# Side-chain edits in a minibinder against a putative Lysobacter peptidoglycan-binding protein

The binder covered a largely helical surface of a putative peptidoglycan-binding domain-containing protein from Lysobacter, formed by helices near the start of the target chain together with its C-terminal end. The binder had 64 residues and faced this surface with two helices. All structures and outcomes described here were computed, and none was measured experimentally.

Target sequence: MKREQAEVIYLKRYWEPKGFCAIENLRTALMIYDWTITSGKAVREVQIVLAEEFSKNVPINNSMGKRTIDAINSVEDQGLLVQRIAVARKRYYTALTVDKDGRPNAKVKFLKGWHNRVDDCLRVSP

Starting binder: QSSFSPEAIGDAEMELFKILIKNEERYKKLSFEKKIELMFIAFRYGMREISEEEFKRLVQKILQ

Predicted structure:
Amino acid sequence: MKREQAEVIYLKRYWEPKGFCAIENLRTALMIYDWTITSGKAVREVQIVLAEEFSKNVPINNSMGKRTIDAINSVEDQGLLVQRIAVARKRYYTALTVDKDGRPNAKVKFLKGWHNRVDDCLRVSP
Amino acid sequence: QSSFSPEAIGDAEMELFKILIKNEERYKKLSFEKKIELMFIAFRYGMREISEEEFKRLVQKILQ
Repeated sequence: MKREQAEVIYLKRYWEPKGFCAIENLRTALMIYDWTITSGKAVREVQIVLAEEFSKNVPINNSMGKRTIDAINSVEDQGLLVQRIAVARKRYYTALTVDKDGRPNAKVKFLKGWHNRVDDCLRVSP
Repeated sequence: QSSFSPEAIGDAEMELFKILIKNEERYKKLSFEKKIELMFIAFRYGMREISEEEFKRLVQKILQ
């Protein structure tokens, strides 16, 4: 596959459909986008936060469509939104580290690094 | 020809957003096409197709 073809496919598959260029707050966009790079359910989890914690009428469909983008941009306190998404992201990672019996699985060794990444997104500065 | 690396793409995006936050007023005035072009530049950097120096130069050119 040629580089130009990969660029078009990658952008259409990962960047444009996820809509992060349309998210107005840069820290919110970064938090969500960074999560989507490695987590296939990240958009669904963000939609749950919007519906449950911010009372937005958003589909829970794991798709960064217009309704989801509009819901994100409509939140008056974007700082709080980023904070609540960060909490949800950390809970998501913690849930990956336990099996159904509540015992730690092998992924627990990555948890500190995953939490640190969330904090990096929260604290990014020039 | 390059293989996909989610970690490298995520790191390149983080570096882009550090620059964008520093230049938020200019970024907000960019057309949607220019915002997407910035994401292309970060993608090329994450794919190891351009150096960090070239990445910063191209981003600055769009933001000036």

Each trial was compared with the parent, meaning the best design up to that point.

## Trial 1: F17K, F32L

F17K with F32L scored far below the parent. Binder Phe17 had rested against target Phe20, Leu26, Ala29 and Leu30, and binder Phe32 against target Cys21. The variant could not be placed reliably, possibly because a charged lysine suited that nonpolar patch poorly.

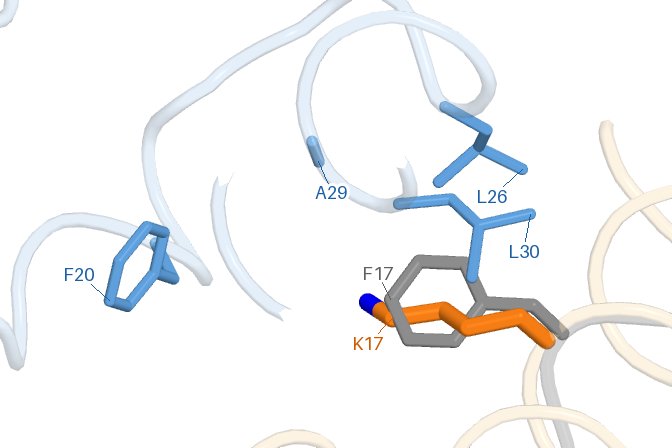
F17K, with the old side chain gray, the new one orange, and target Phe20, Leu26, Ala29 and Leu30 blue. These views use one predicted model apiece and draw its polar contacts as dashes; the text follows the consensus of the predictions, so the two can differ.

## Trial 2: I21L, I36M

I21L and I36M were predicted to strengthen binding and were carried forward. In helix 1, binder Leu21 kept target Leu26 and Arg27 and added Val124 and Pro126. In helix 2, Ile36 had only grazed target Cys21, whereas methionine lay against Lys18 and Cys21. Either improved fit could have contributed.

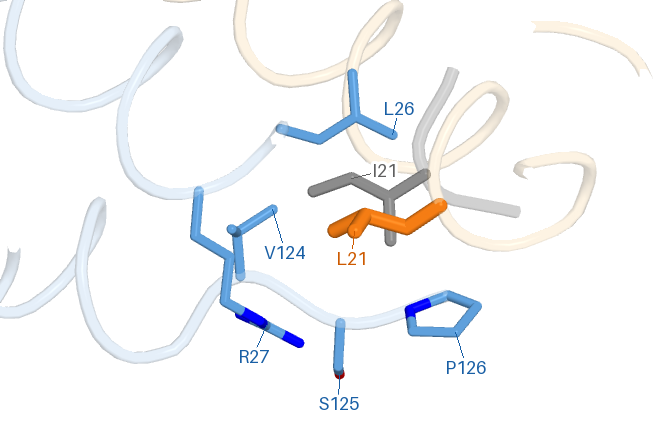
I21L beside target Leu26, Arg27, Val124, Ser125 and Pro126.

## Trial 3: E13T, M14K, F32V

With E13T, M14K and F32V, predicted affinity increased, giving a new parent. Binder Thr13 retained target Tyr33 while removing a negative charge near Asp34, plausibly relieving repulsion. Binder Lys14 kept target Leu30 and Val124 but lost Asp120 and Cys121, and position 32 exchanged target Lys18 and Cys21 for Pro17. No edit was tested separately.

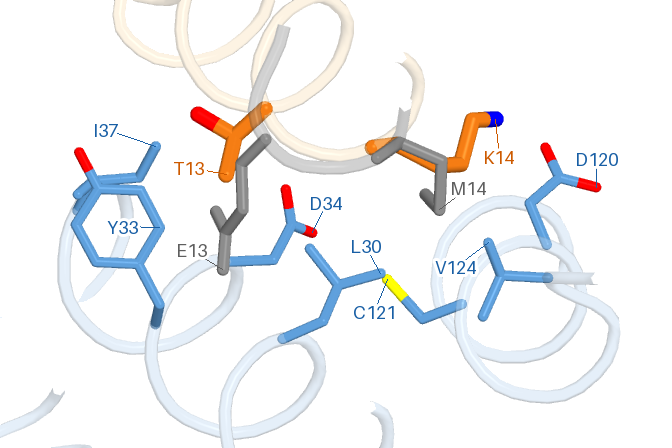
M14K and E13T near target Leu30, Tyr33, Asp34 and Val124.

## Trial 4: F4N, L20R, E49D

F4N, L20R and E49D were predicted to be strongly deleterious, and no dependable complex emerged. Binder Phe4 had contacted target Tyr10, binder Leu20 had covered target Leu26, and binder Glu49 had paired with target Arg3. Making the nonpolar contacts polar or shortening the acid could each have been responsible.

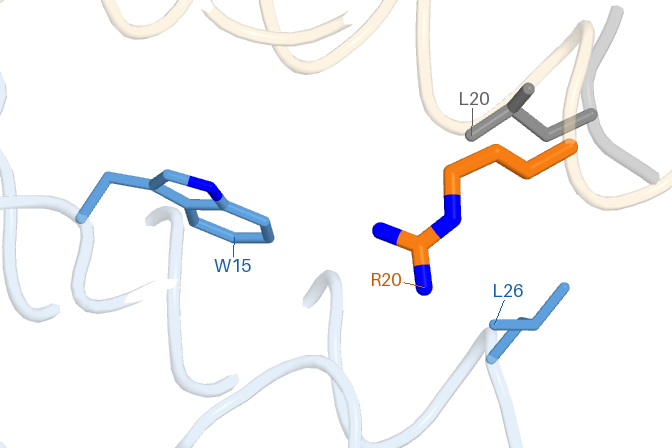
L20R with target Trp15 and Leu26.

## Trial 5: P6E, F17L

The predicted effect of P6E with F17L was negative. Binder Leu17 kept target Leu26 and Leu30 but traded Trp15 and Ala29 for Val124, perhaps filling the patch less well. Binder Glu6 gained a backbone hydrogen bond to target Arg117, but the binder moved and its Asp11 lost the salt bridge to that arginine.

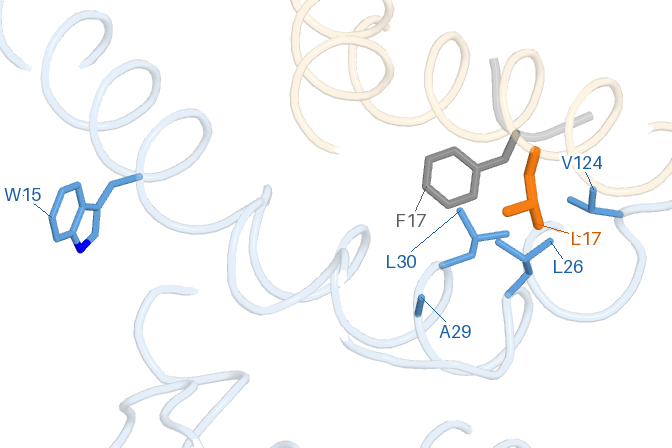
F17L among target Trp15, Leu26, Ala29, Leu30 and Val124.

## Trial 6: L21M, F40E, M47R

L21M, F40E and M47R were predicted to weaken binding. Binder Met21 preserved most of leucine's contacts. Binder Glu40, however, lost target Leu11, and binder Arg47 left target Arg3, possibly through charge repulsion. The binder also settled into a different position.

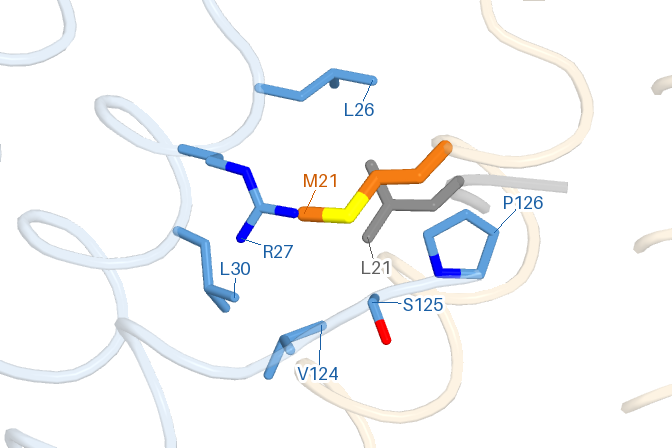
L21M near target Leu26, Arg27, Val124 and Pro126.

## Trial 7: I9L, F17Y

Predicted affinity decreased sharply with I9L and F17Y. Binder Leu9 met target Ile37 more fully, while binder Tyr17 kept target Leu26, Ala29 and Leu30 but lost Trp15 as the binder moved. Burying a hydroxyl there may have been costly, although the contacts alone did not explain so large a drop.

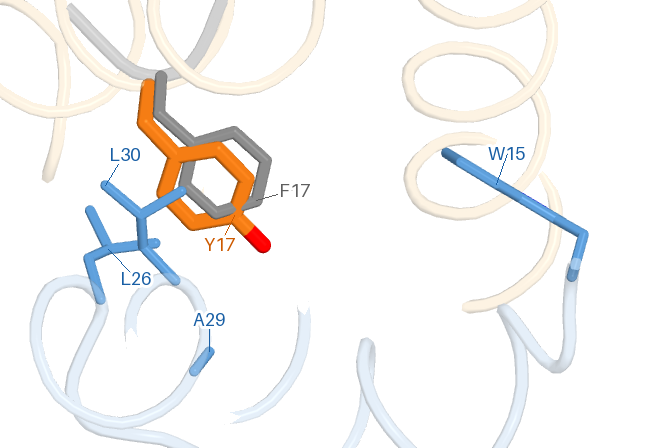
F17Y with target Trp15, Leu26, Ala29 and Leu30.

## Trial 8: V32M, M39Y

V32M with M39Y scored above the parent, and both edits were kept. Binder Met32 reached target Lys18, Cys21 and Ala22, where valine had met Pro17. Binder Tyr39 gave up target Trp15, kept Tyr33 and added Pro17, Phe20 and Cys21. The larger side chains probably seated helix 2 more fully.

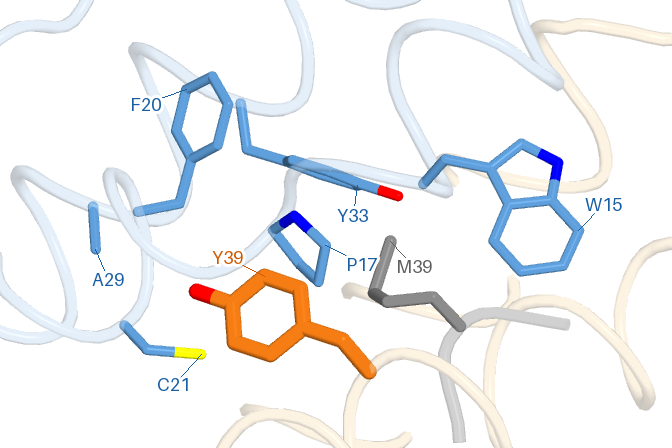
M39Y among target Pro17, Phe20, Cys21 and Tyr33.

## Trial 9: E24I, Y39F

E24I and Y39F were predicted to be deleterious. Binder Ile24 only brushed target Leu26, which glutamate had lain against, and binder Phe39 lost target Pro17 and Phe20. Both edits increased hydrophobicity yet reduced contact, suggesting that shape and reach mattered more.

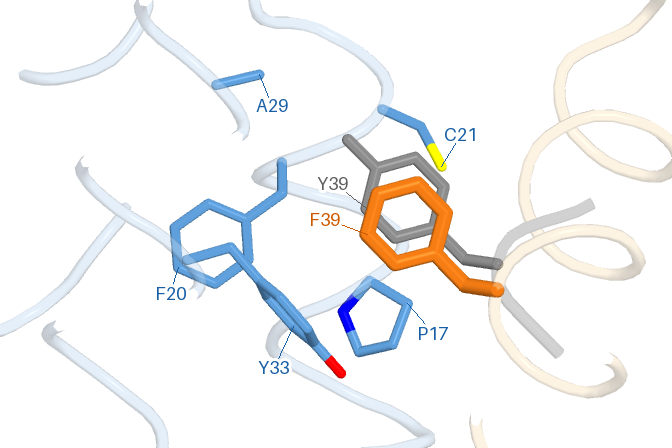
Y39F beside target Pro17, Phe20, Cys21 and Tyr33.

## Trial 10: I9E, K14L

I9E with K14L was predicted to be neutral, so the parent stayed. Binder Glu9 kept target Ile37 and formed a salt bridge with Arg13. Binder Leu14 replaced a loosely engaged lysine and contacted target Leu30, Arg117, Asp120 and Cys121. Binder Glu7 meanwhile lost target Arg117, which may have offset these gains.

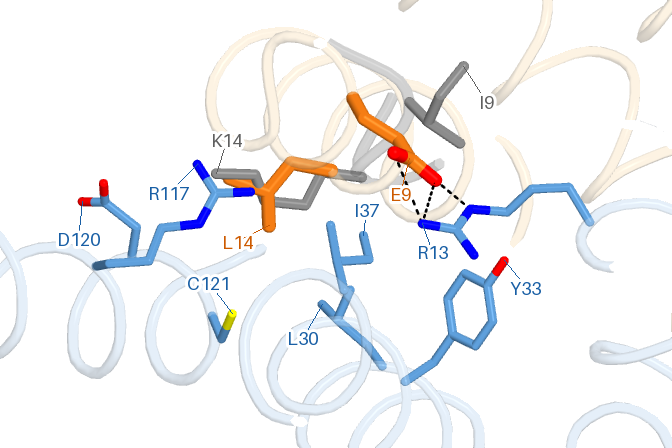
K14L and I9E with target Arg13, Leu30, Ile37 and Arg117.

## Trial 11: P6E, G10I, K18Y

P6E, G10I and K18Y had a large negative predicted effect. Binder position 6 lost target Thr38, and binder Tyr18 only skimmed target Val124, where lysine had rested. Binder Ile10 took over target Ile37 from binder Ile9, and its bulk may have crowded an approach that glycine had allowed.

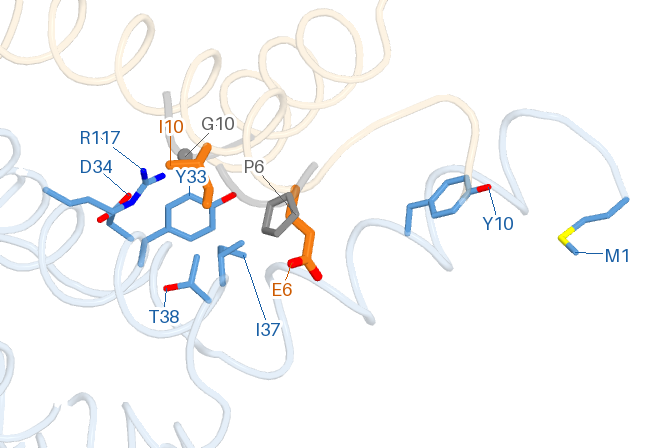
P6E and G10I near target Asp34, Ile37, Thr38 and Arg117.

## Trial 12: L21Q, K35L, F43W

L21Q, K35L and F43W scored far below the parent, leaving the binder's placement uncertain. Binder Leu21 had bridged target Leu26 and the C-terminal tail, a mostly nonpolar site probably unsuited to glutamine. The other edits could also have disturbed existing contacts with target Cys21 and Leu11.

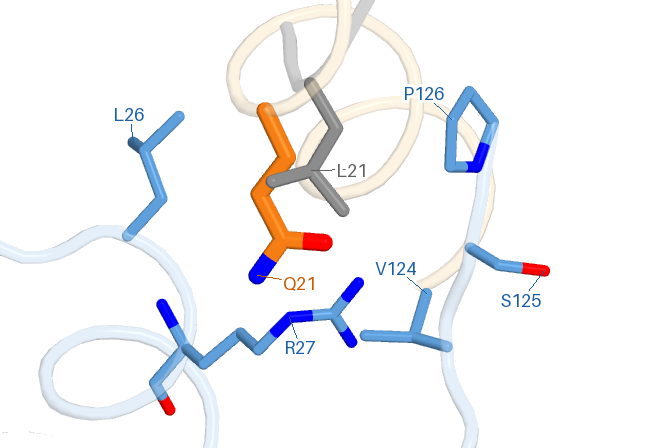
L21Q, superimposed on the parent's pose, with target Leu26, Arg27, Val124, Ser125 and Pro126.

## Trial 13: D11H, T13I, F17L

D11H, T13I and F17L decreased predicted affinity. Binder His11 lacked aspartate's negative charge and lost the salt bridge to target Arg117. Binder Ile13 added target Leu30, while binder Leu17 exchanged target Ala29 for Val124. The added nonpolar contact apparently did not compensate.

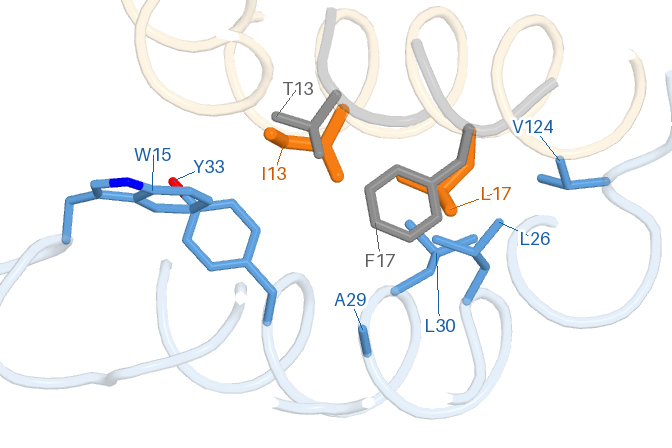
F17L and T13I with target Leu26, Ala29, Leu30, Tyr33 and Val124.

## Trial 14: Y39E, F43L

Y39E and F43L were predicted to weaken binding greatly. Binder Glu39 hydrogen-bonded to the backbone of target Lys18 but lost Tyr33, and binder position 43 moved from target Leu11 to Trp15. The hydrogen bond may not have repaid the cost of placing a carboxylate among nonpolar residues.

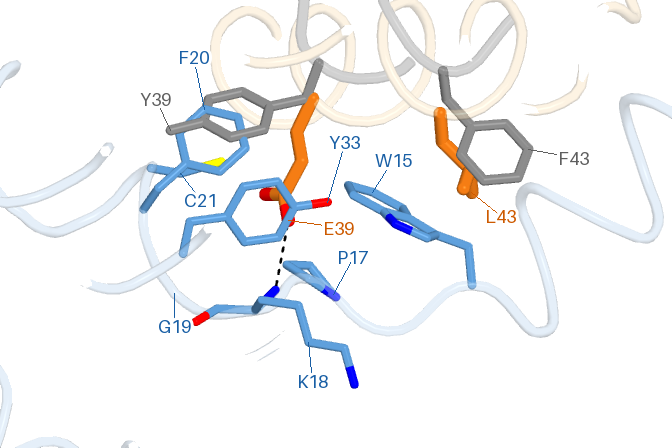
Y39E and F43L near target Trp15, Lys18, Phe20 and Tyr33.

## Trial 15: F4H, F17L

F4H with F17L scored below the parent. Binder position 4 made no lasting contact before or after, whereas binder Leu17 lost target Ala29 and binder Tyr39 lost target Phe20. Together with trials 5 and 13, this pointed to the missing ring at position 17 as the likelier cause.

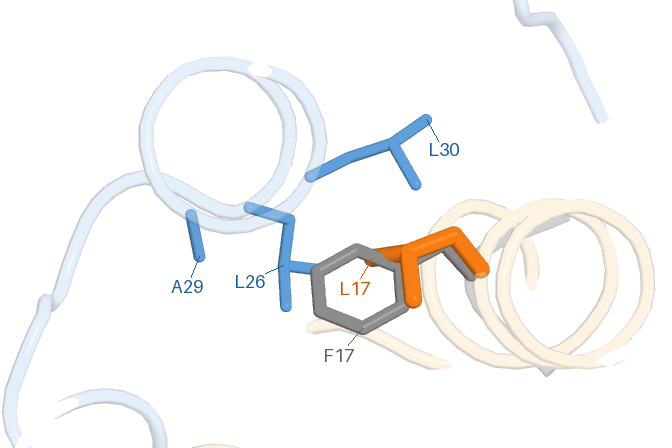
F17L beside target Leu26, Ala29 and Leu30.

## Trial 16: A12G, K14I, K22R

A12G, K14I and K22R left predicted affinity essentially unchanged and were not kept. Binder position 12 stayed off the interface, and binder Arg22 met target Pro126 as lysine had. Binder Ile14 engaged target Leu30 more firmly, with no evident net benefit.

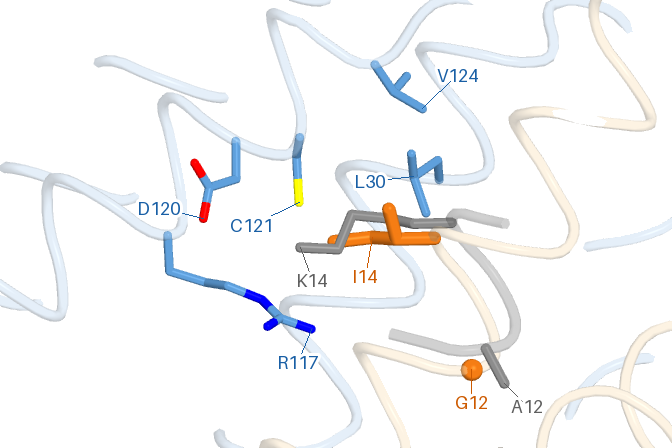
K14I and A12G with target Leu30, Arg117, Asp120, Cys121 and Val124.

## The final design and the target's preferences

The best design came from trial 8 and scored far above the start, with a confidently predicted interface. It carried E13T, M14K, I21L, F32M, I36M and M39Y.

Final binder: QSSFSPEAIGDATKELFKILLKNEERYKKLSMEKKMELYFIAFRYGMREISEEEFKRLVQKILQ

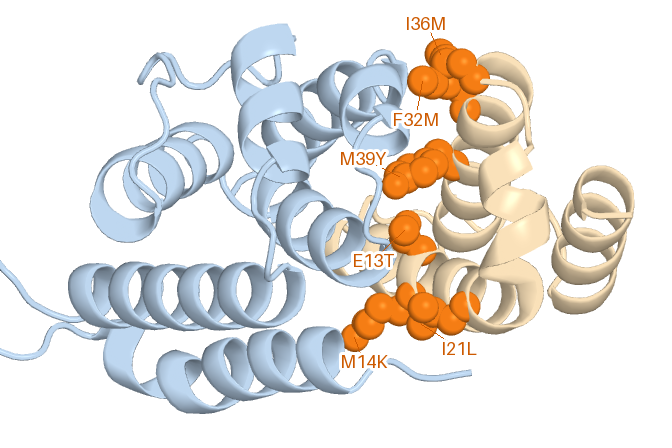
The final complex, with the target pale blue, the binder pale orange and side chains that differ from the start as orange spheres.

Because edits were always combined, preferences at single positions remained inferences. On binder helix 1, the predictions favored Phe17 against target Leu26, Ala29 and Leu30, with leucines at 20 and 21 extending the cover across target Leu26 to the tail. They also favored an acid at 11 facing target Arg117, an uncharged residue at 13 near target Asp34, and keeping binder Pro6 and Gly10. Position 14 tolerated lysine, leucine or isoleucine.

On helix 2, the predictions favored flexible methionines at 32 and 36 and tyrosine at 39, gathered around target Cys21, with binder Phe43 on target Leu11. They argued against lysine, leucine or tyrosine at binder position 17, bulk at 10, charged or polar replacements at 20 and 21, and an acid at 39.